# A helical minibinder against a TipAS domain

The target is a TipAS antibiotic-recognition domain-containing protein from Candidatus Cryosericum odellii, and the binder has 94 residues. Every structure and outcome here is a prediction, with no affinity measurement behind it.

Target sequence: MDKGETMDTTTMFDAFDEHALEEHRTKYAEEAQRKWGATDAWAESQRKTSAYTKEDWKRIQQEGAEIREGLAALMGRSPSDPDVQAQVKRFHEYMSTNFYACSLEMLSGLGDMYVSDPRFTATYDKVKPGLALFIRDAIKIYCTANGA

Starting design: SISEILQEIQDIMQSVDDEDEFEEAIERMEELLEELREALREAEGSPSIEEMEDLVDAFFSVASTMSRPARFAAMPDLLIELFILAYSSSDSSN

In silico complex, binder last:
Amino acid sequence: MDKGETMDTTTMFDAFDEHALEEHRTKYAEEAQRKWGATDAWAESQRKTSAYTKEDWKRIQQEGAEIREGLAALMGRSPSDPDVQAQVKRFHEYMSTNFYACSLEMLSGLGDMYVSDPRFTATYDKVKPGLALFIRDAIKIYCTANGA
Amino acid sequence: SISEILQEIQDIMQSVDDEDEFEEAIERMEELLEELREALREAEGSPSIEEMEDLVDAFFSVASTMSRPARFAAMPDLLIELFILAYSSSDSSN
Repeated sequence: MDKGETMDTTTMFDAFDEHALEEHRTKYAEEAQRKWGATDAWAESQRKTSAYTKEDWKRIQQEGAEIREGLAALMGRSPSDPDVQAQVKRFHEYMSTNFYACSLEMLSGLGDMYVSDPRFTATYDKVKPGLALFIRDAIKIYCTANGA
Repeated sequence: SISEILQEIQDIMQSVDDEDEFEEAIERMEELLEELREALREAEGSPSIEEMEDLVDAFFSVASTMSRPARFAAMPDLLIELFILAYSSSDSSN
């Protein structure tokens, strides 16, 4: 009988092993396919997200990081600058394409969240200090310009 | 388990067809986040478990000041990071 050896502790992390995750992904892919077969254009736009592998999630994170890095590169400009606003539009579309239609109220709230807790702020300011605030300011301009 | 909770949150988020469904989806997803937080606290930690717990705690720290649509919109940000942390933990041998 094991008495709390390190190998037993490491076995708890085997719950994330690739076999268990692959079985989980396969079950959810089948359910998503049934849903997509029953619904029209919405199911078509959401189909990719229900079958995402770990490589897909990494690619999605990389796309988000590229948008944030693009915004960081533009921080010397006004948040209202057309190139900054184009990146906010790309972020808005990124959210809608990968998850669901993202309302202007949702987008505005995300911007507020980025500056509301130091832990969220730190995640974005790792790219460039002040980025979280710059993104929030740019989002508010975007939302106002589009009727929010 | 942790991965099952994350997958259920994703399934709920992806089943929402329009804004009328947001309130019920948000309530259920936040209940699952609460279950996740408890599971993370009970798990003895790797750096990934601690980072996941920090992210969930950060969300609840600000959630009461967020509108319901904004709380729903925050789920993709959380899921992306939480899945990456979970996969990185299992993929460290590569």

Binder helix 4 makes most of the starting contacts, running from target E105 and M106, past F99 and Y100, to W57 and K54. Helix 1 reaches target F16, Y28 and T49, while helix 3 lies against target residues S116 to F120. Each mutant is compared with its parent, the best design up to that point.

## The start of helix 4 and its neighbours

F59→R with F72→M is predicted to be very harmful. In the parent, F59 grazes target F120 and F72 rests on target Y100. The mutant has no reliable placement. A charge near F120 or the loss of the ring beside Y100 could be responsible, and the starting design stays.

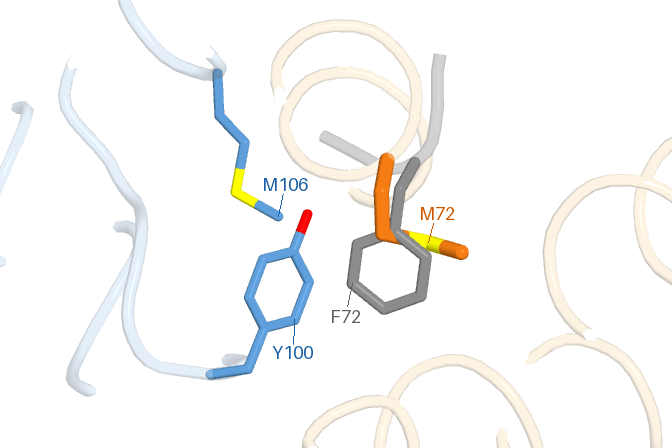
F72→M on the parent's pose near target Y100 and M106, with the old side chain gray, the new one orange and target residues blue. Throughout, dashed lines are the polar contacts of just the one model drawn; some don't hold up in repeat predictions, and the text doesn't count them.

F72→I with A73→L is also predicted to do great harm, leaving the binding mode uncertain. The parent's A73 sits against target M106 and L110 and hydrogen-bonds through its backbone to target Y100. Two branched side chains may fit this surface poorly, though neither can be blamed individually.

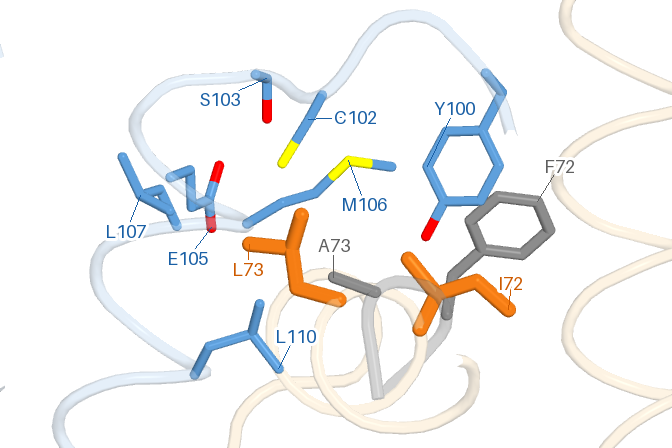
A73→L and F72→I on the parent's pose, near target Y100, M106 and L110.

Together, V16→A, A70→R and D77→N are predicted to be harmful, again without a dependable pose. V16 has no lasting contact in the parent, but A70 lies against target G109, where arginine may lack room. D77 hydrogen-bonds to target Y114, and neutral asparagine may be a weaker partner.

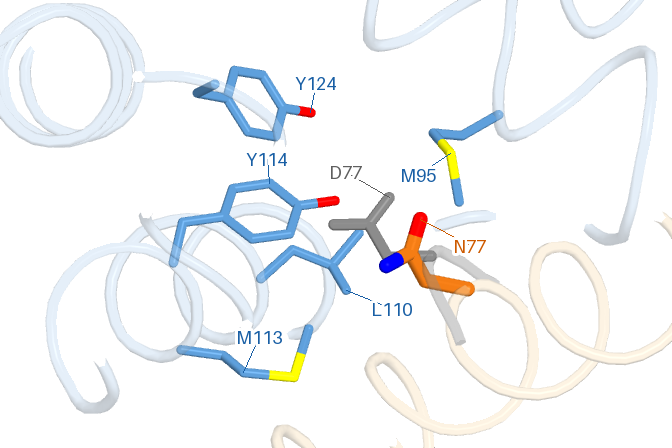
D77→N among target L110, M113, Y114 and Y124.

The prediction for G45→P, S67→G and P69→L is severe harm. G45 is a loop residue without a steady contact, whereas S67 hydrogen-bonds to target E105 and P69 leans on it. The mutant cannot be placed with confidence. Removing the hydroxyl and proline may loosen the entry to helix 4, or the new proline may strain its loop. The starting design remains the parent.

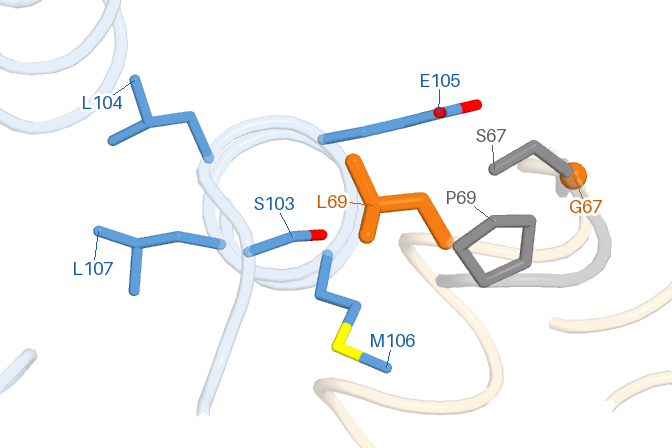
P69→L and S67→G on the parent's pose, beside target E105 and M106.

## Around target W57, Y52 and F99

Y87→M is predicted to be helpful and is kept. Tyrosine lies against target K54 and W57; methionine retains only K54, and the binder shifts. A flexible side chain may let the helix settle more comfortably, but the contacts alone do not explain the gain.

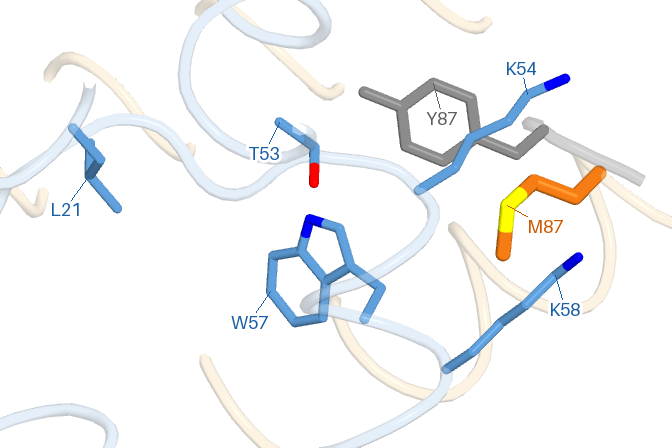
Y87→M near target K54, W57 and K58.

Q7→N with Q14→R is predicted to help, giving a new parent. Position 7 merely trades a glancing contact with target A51 for one with L21. Q14 hydrogen-bonds to the target's T49 backbone, whereas arginine lies along target K48, T49 and Y52 and hydrogen-bonds to Y52 and the S50 backbone. Binder Q10 also gains a bond to the Y52 backbone. Arginine's reach and multiple donors plausibly suit this loop, although it is not tested alone.

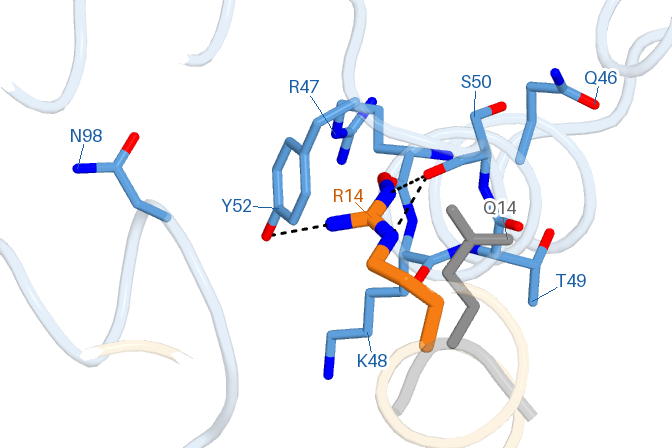
Q14→R near target K48, T49, S50 and Y52, with the old binder laid onto the new pose.

D17→R and P76→L are predicted to be helpful as a pair and are carried forward. D17 has no steady contact, and arginine only brushes target Y100. Leucine touches target M95, F99 and Y100 more lightly than proline does. As the pose shifts, binder I2, Q10 and V16 gain contacts with target F13, W57 and Y100 respectively, while binder M66, A70 and L79 lose theirs. Removing a mid-helix proline may allow a better overall fit.

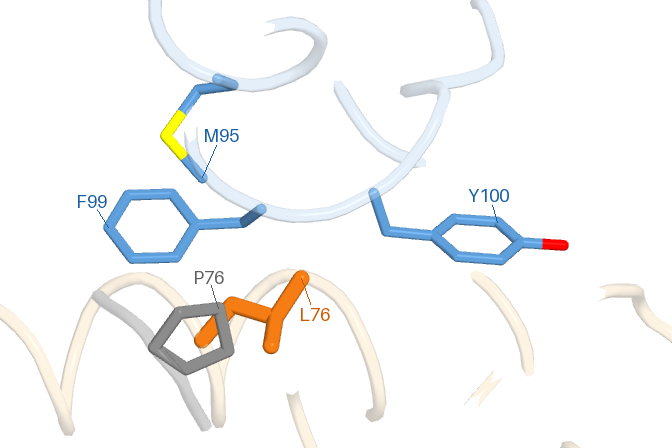
P76→L beside target M95, F99 and Y100.

The mutant carrying F83→V, I84→T and S88→A is predicted to be helpful and becomes the parent. Valine keeps phenylalanine's contact with target W57 but loses F16. Threonine stays against target Q61, and position 88 remains out of contact. Binder L76 now nestles against target M95 and F99, and binder L79 returns to W57, perhaps because smaller side chains let helix 4 approach more closely. Binder I2 and I49 leave target F13, and binder M13 leaves F99.

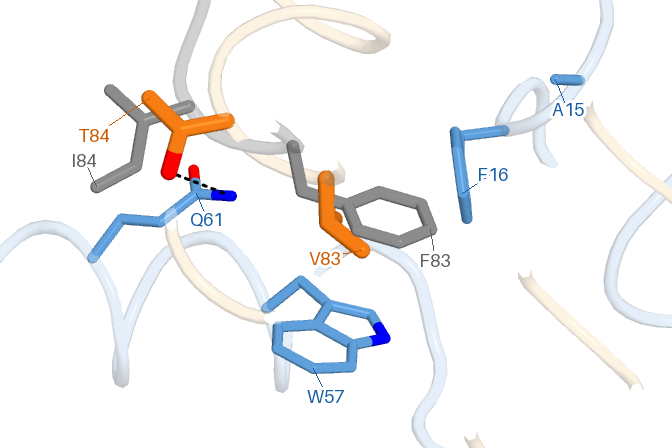
F83→V and I84→T near target F16, W57 and Q61.

## The F120 face and the contacts flanking it

L55→V is predicted to be harmful and is dropped. Leucine rests on target F120, which the shorter valine scarcely reaches. The salt bridge from binder E81 to target R68 also disappears. This single replacement suggests that hydrophobic reach matters here.

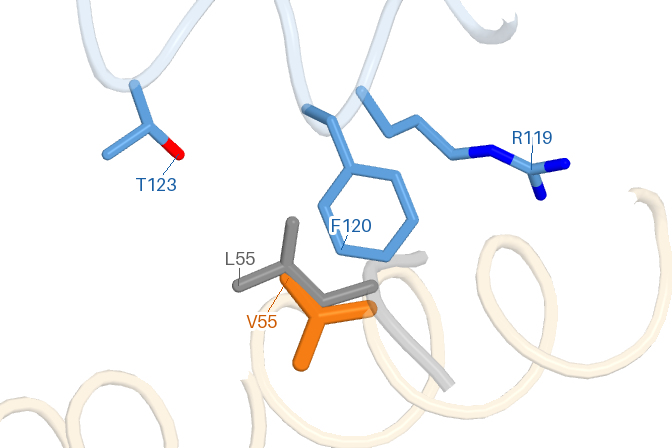
L55→V near target R119, F120 and T123.

Serious harm is predicted for R14→M, A58→L and E81→D. Methionine cannot supply arginine's hydrogen bond to target Y52 and instead touches target F99. The shorter aspartate loses the bridge to target R68. Leucine keeps alanine's partners, target D117, R119 and F120, but its bulk may push helix 3 away. The pose moves, and binder E51, D54 and L55 lose target K126, R119 and F120 respectively. New contacts from binder P69 and F72 to target M106 do not compensate.

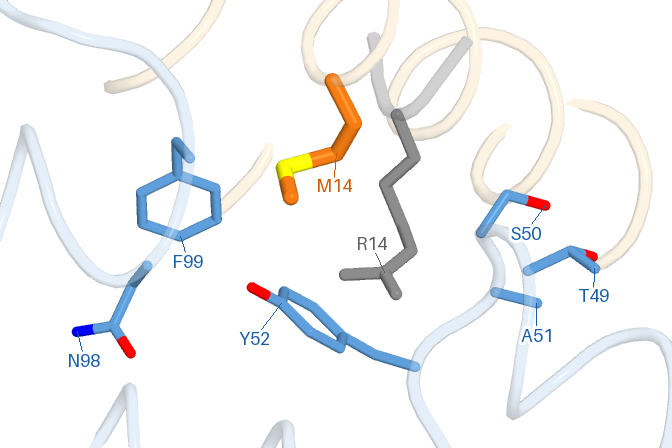
R14→M near target S50, Y52 and F99.

F59→L with F72→I is predicted to be very harmful. Leucine meets target F120 more fully than phenylalanine does, but position 72 moves from target Y100 to M106, and binder E19 loses its backbone hydrogen bond to Y100. The aromatic pairing with Y100 may be important, though F72 is never replaced alone.

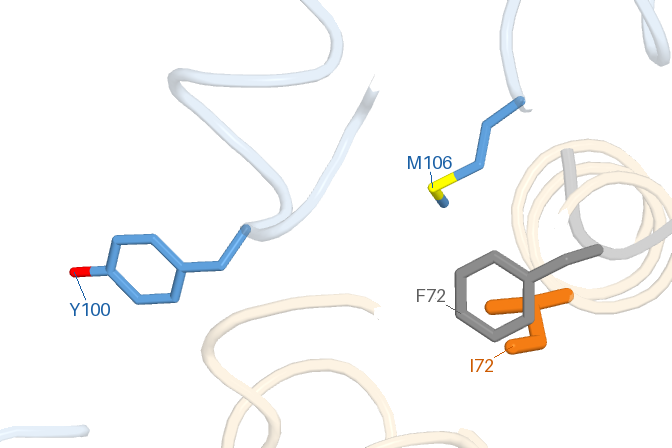
F72→I near target Y100 and M106.

Combining D54→A, F59→I and D77→P is likewise predicted to be very harmful, and no convincing pose emerges. In the parent, D54 lies against target R119 and F59 skims target F120. D77 touches target L110 and hydrogen-bonds to target Y114 and Y124. Proline cannot make those side-chain bonds and may kink helix 4, making it a likely contributor. The parent is unchanged.

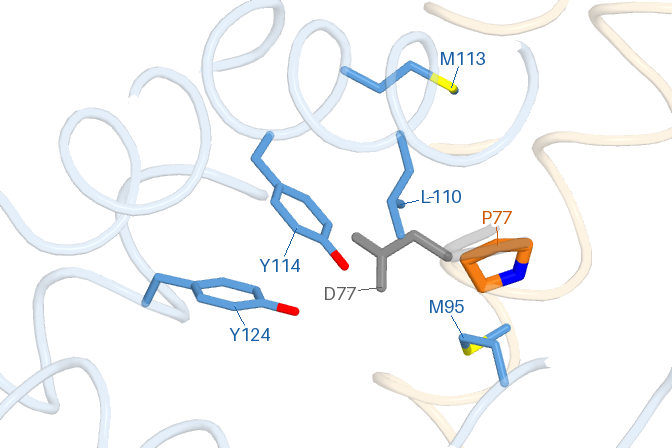
D77→P among target L110, M113, Y114 and Y124.

## The polar rim

N7→H with R14→N is predicted to be harmful and is not kept. Position 7 moves from target H24 to Y28. Asparagine at 14 bonds to the target's T49 backbone but loses Y52, probably for lack of length. The binder shifts, breaking hydrogen bonds from its D11 to target H24 and from its E19 to target Y100.

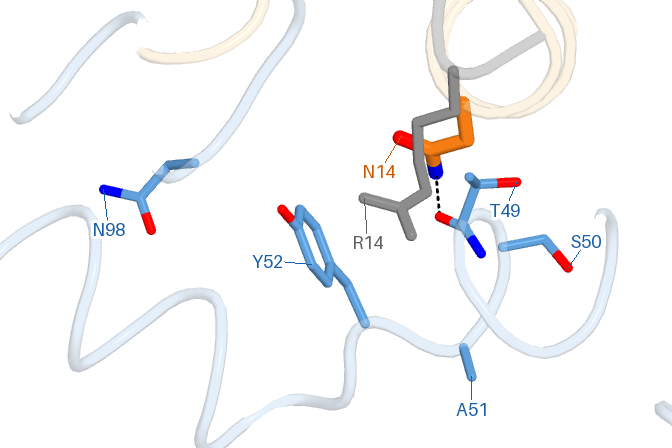
R14→N near target T49, S50 and Y52.

D91→Y is predicted to be harmless but brings no gain, so the parent stays. Aspartate only just reaches target K54 in this parent, and tyrosine finds no steady partner, so there appears to be little to lose.

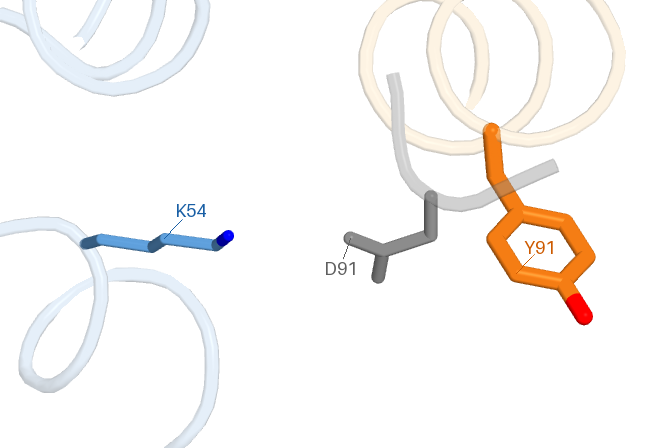
D91→Y near target K54.

## The hydrophobic patch from target M95 to F120

V62→I with A73→Y is predicted to be helpful and is adopted. Isoleucine extends valine's contact with target S116 to M113 and F120. Tyrosine keeps alanine's partners, target M106 and L110, adds M95, Y100 and C102, and hydrogen-bonds to the M95 and Y100 backbones. It seems to fill a recess while satisfying its polar lining, though the two replacements share the credit. Binder P69, D77 and I80 gain packing contacts, while binder L76 loses target M95 and D77 loses its bond to target Y124.

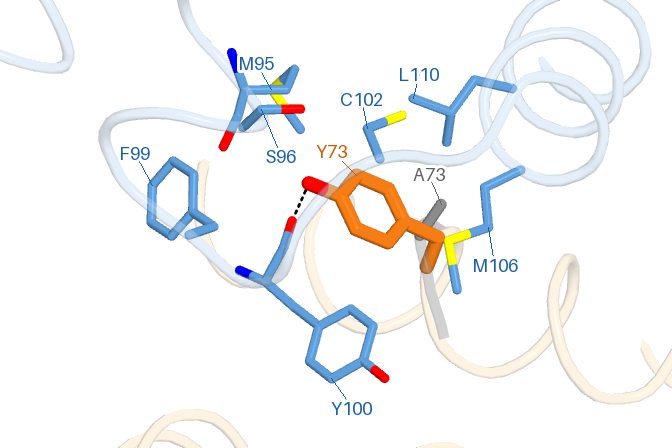
A73→Y among target M95, Y100, C102, M106 and L110.

## What the target wants

This mutant is the best design overall, predicted to be far better than the start and to have a well-defined interface. It carries Q7→N, Q14→R, D17→R, V62→I, A73→Y, P76→L, F83→V, I84→T, Y87→M and S88→A.

Final design: SISEILNEIQDIMRSVRDEDEFEEAIERMEELLEELREALREAEGSPSIEEMEDLVDAFFSIASTMSRPARFYAMLDLLIELVTLAMASSDSSN

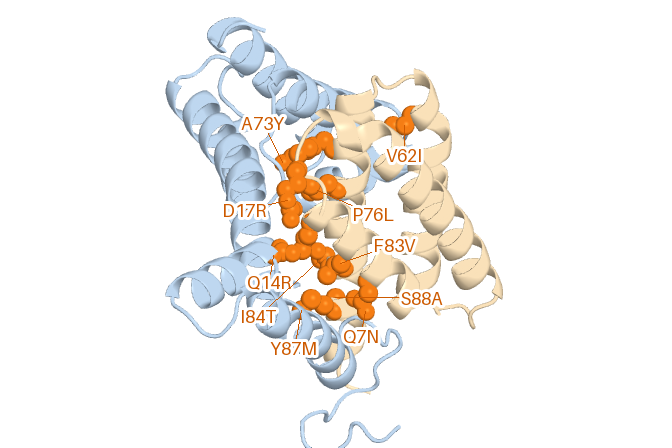
The final complex, with the target pale blue, the binder pale orange and side chains that differ from the start as orange spheres.

The predictions favor a helix 4 with aromatic F72 and Y73 beside target Y100, aliphatic L76 and I80 against target F99, and V83 and M87 along target W57. On helix 3 they favor L55, a small A58, F59 and I62 around target F120.

Polar groups frame this core in the models. Binder R14 reaches target Y52, S67 bonds to target E105, D77 bonds to target Y114, and E81 pairs with target R68. Position 91 appears tolerant.

The predictions argue most directly against shortening L55. Less certainly, since these replacements come in groups, they disfavor losing the rings at 59 and 72, giving up R14, enlarging A58, shortening E81, or disturbing S67, P69 and D77.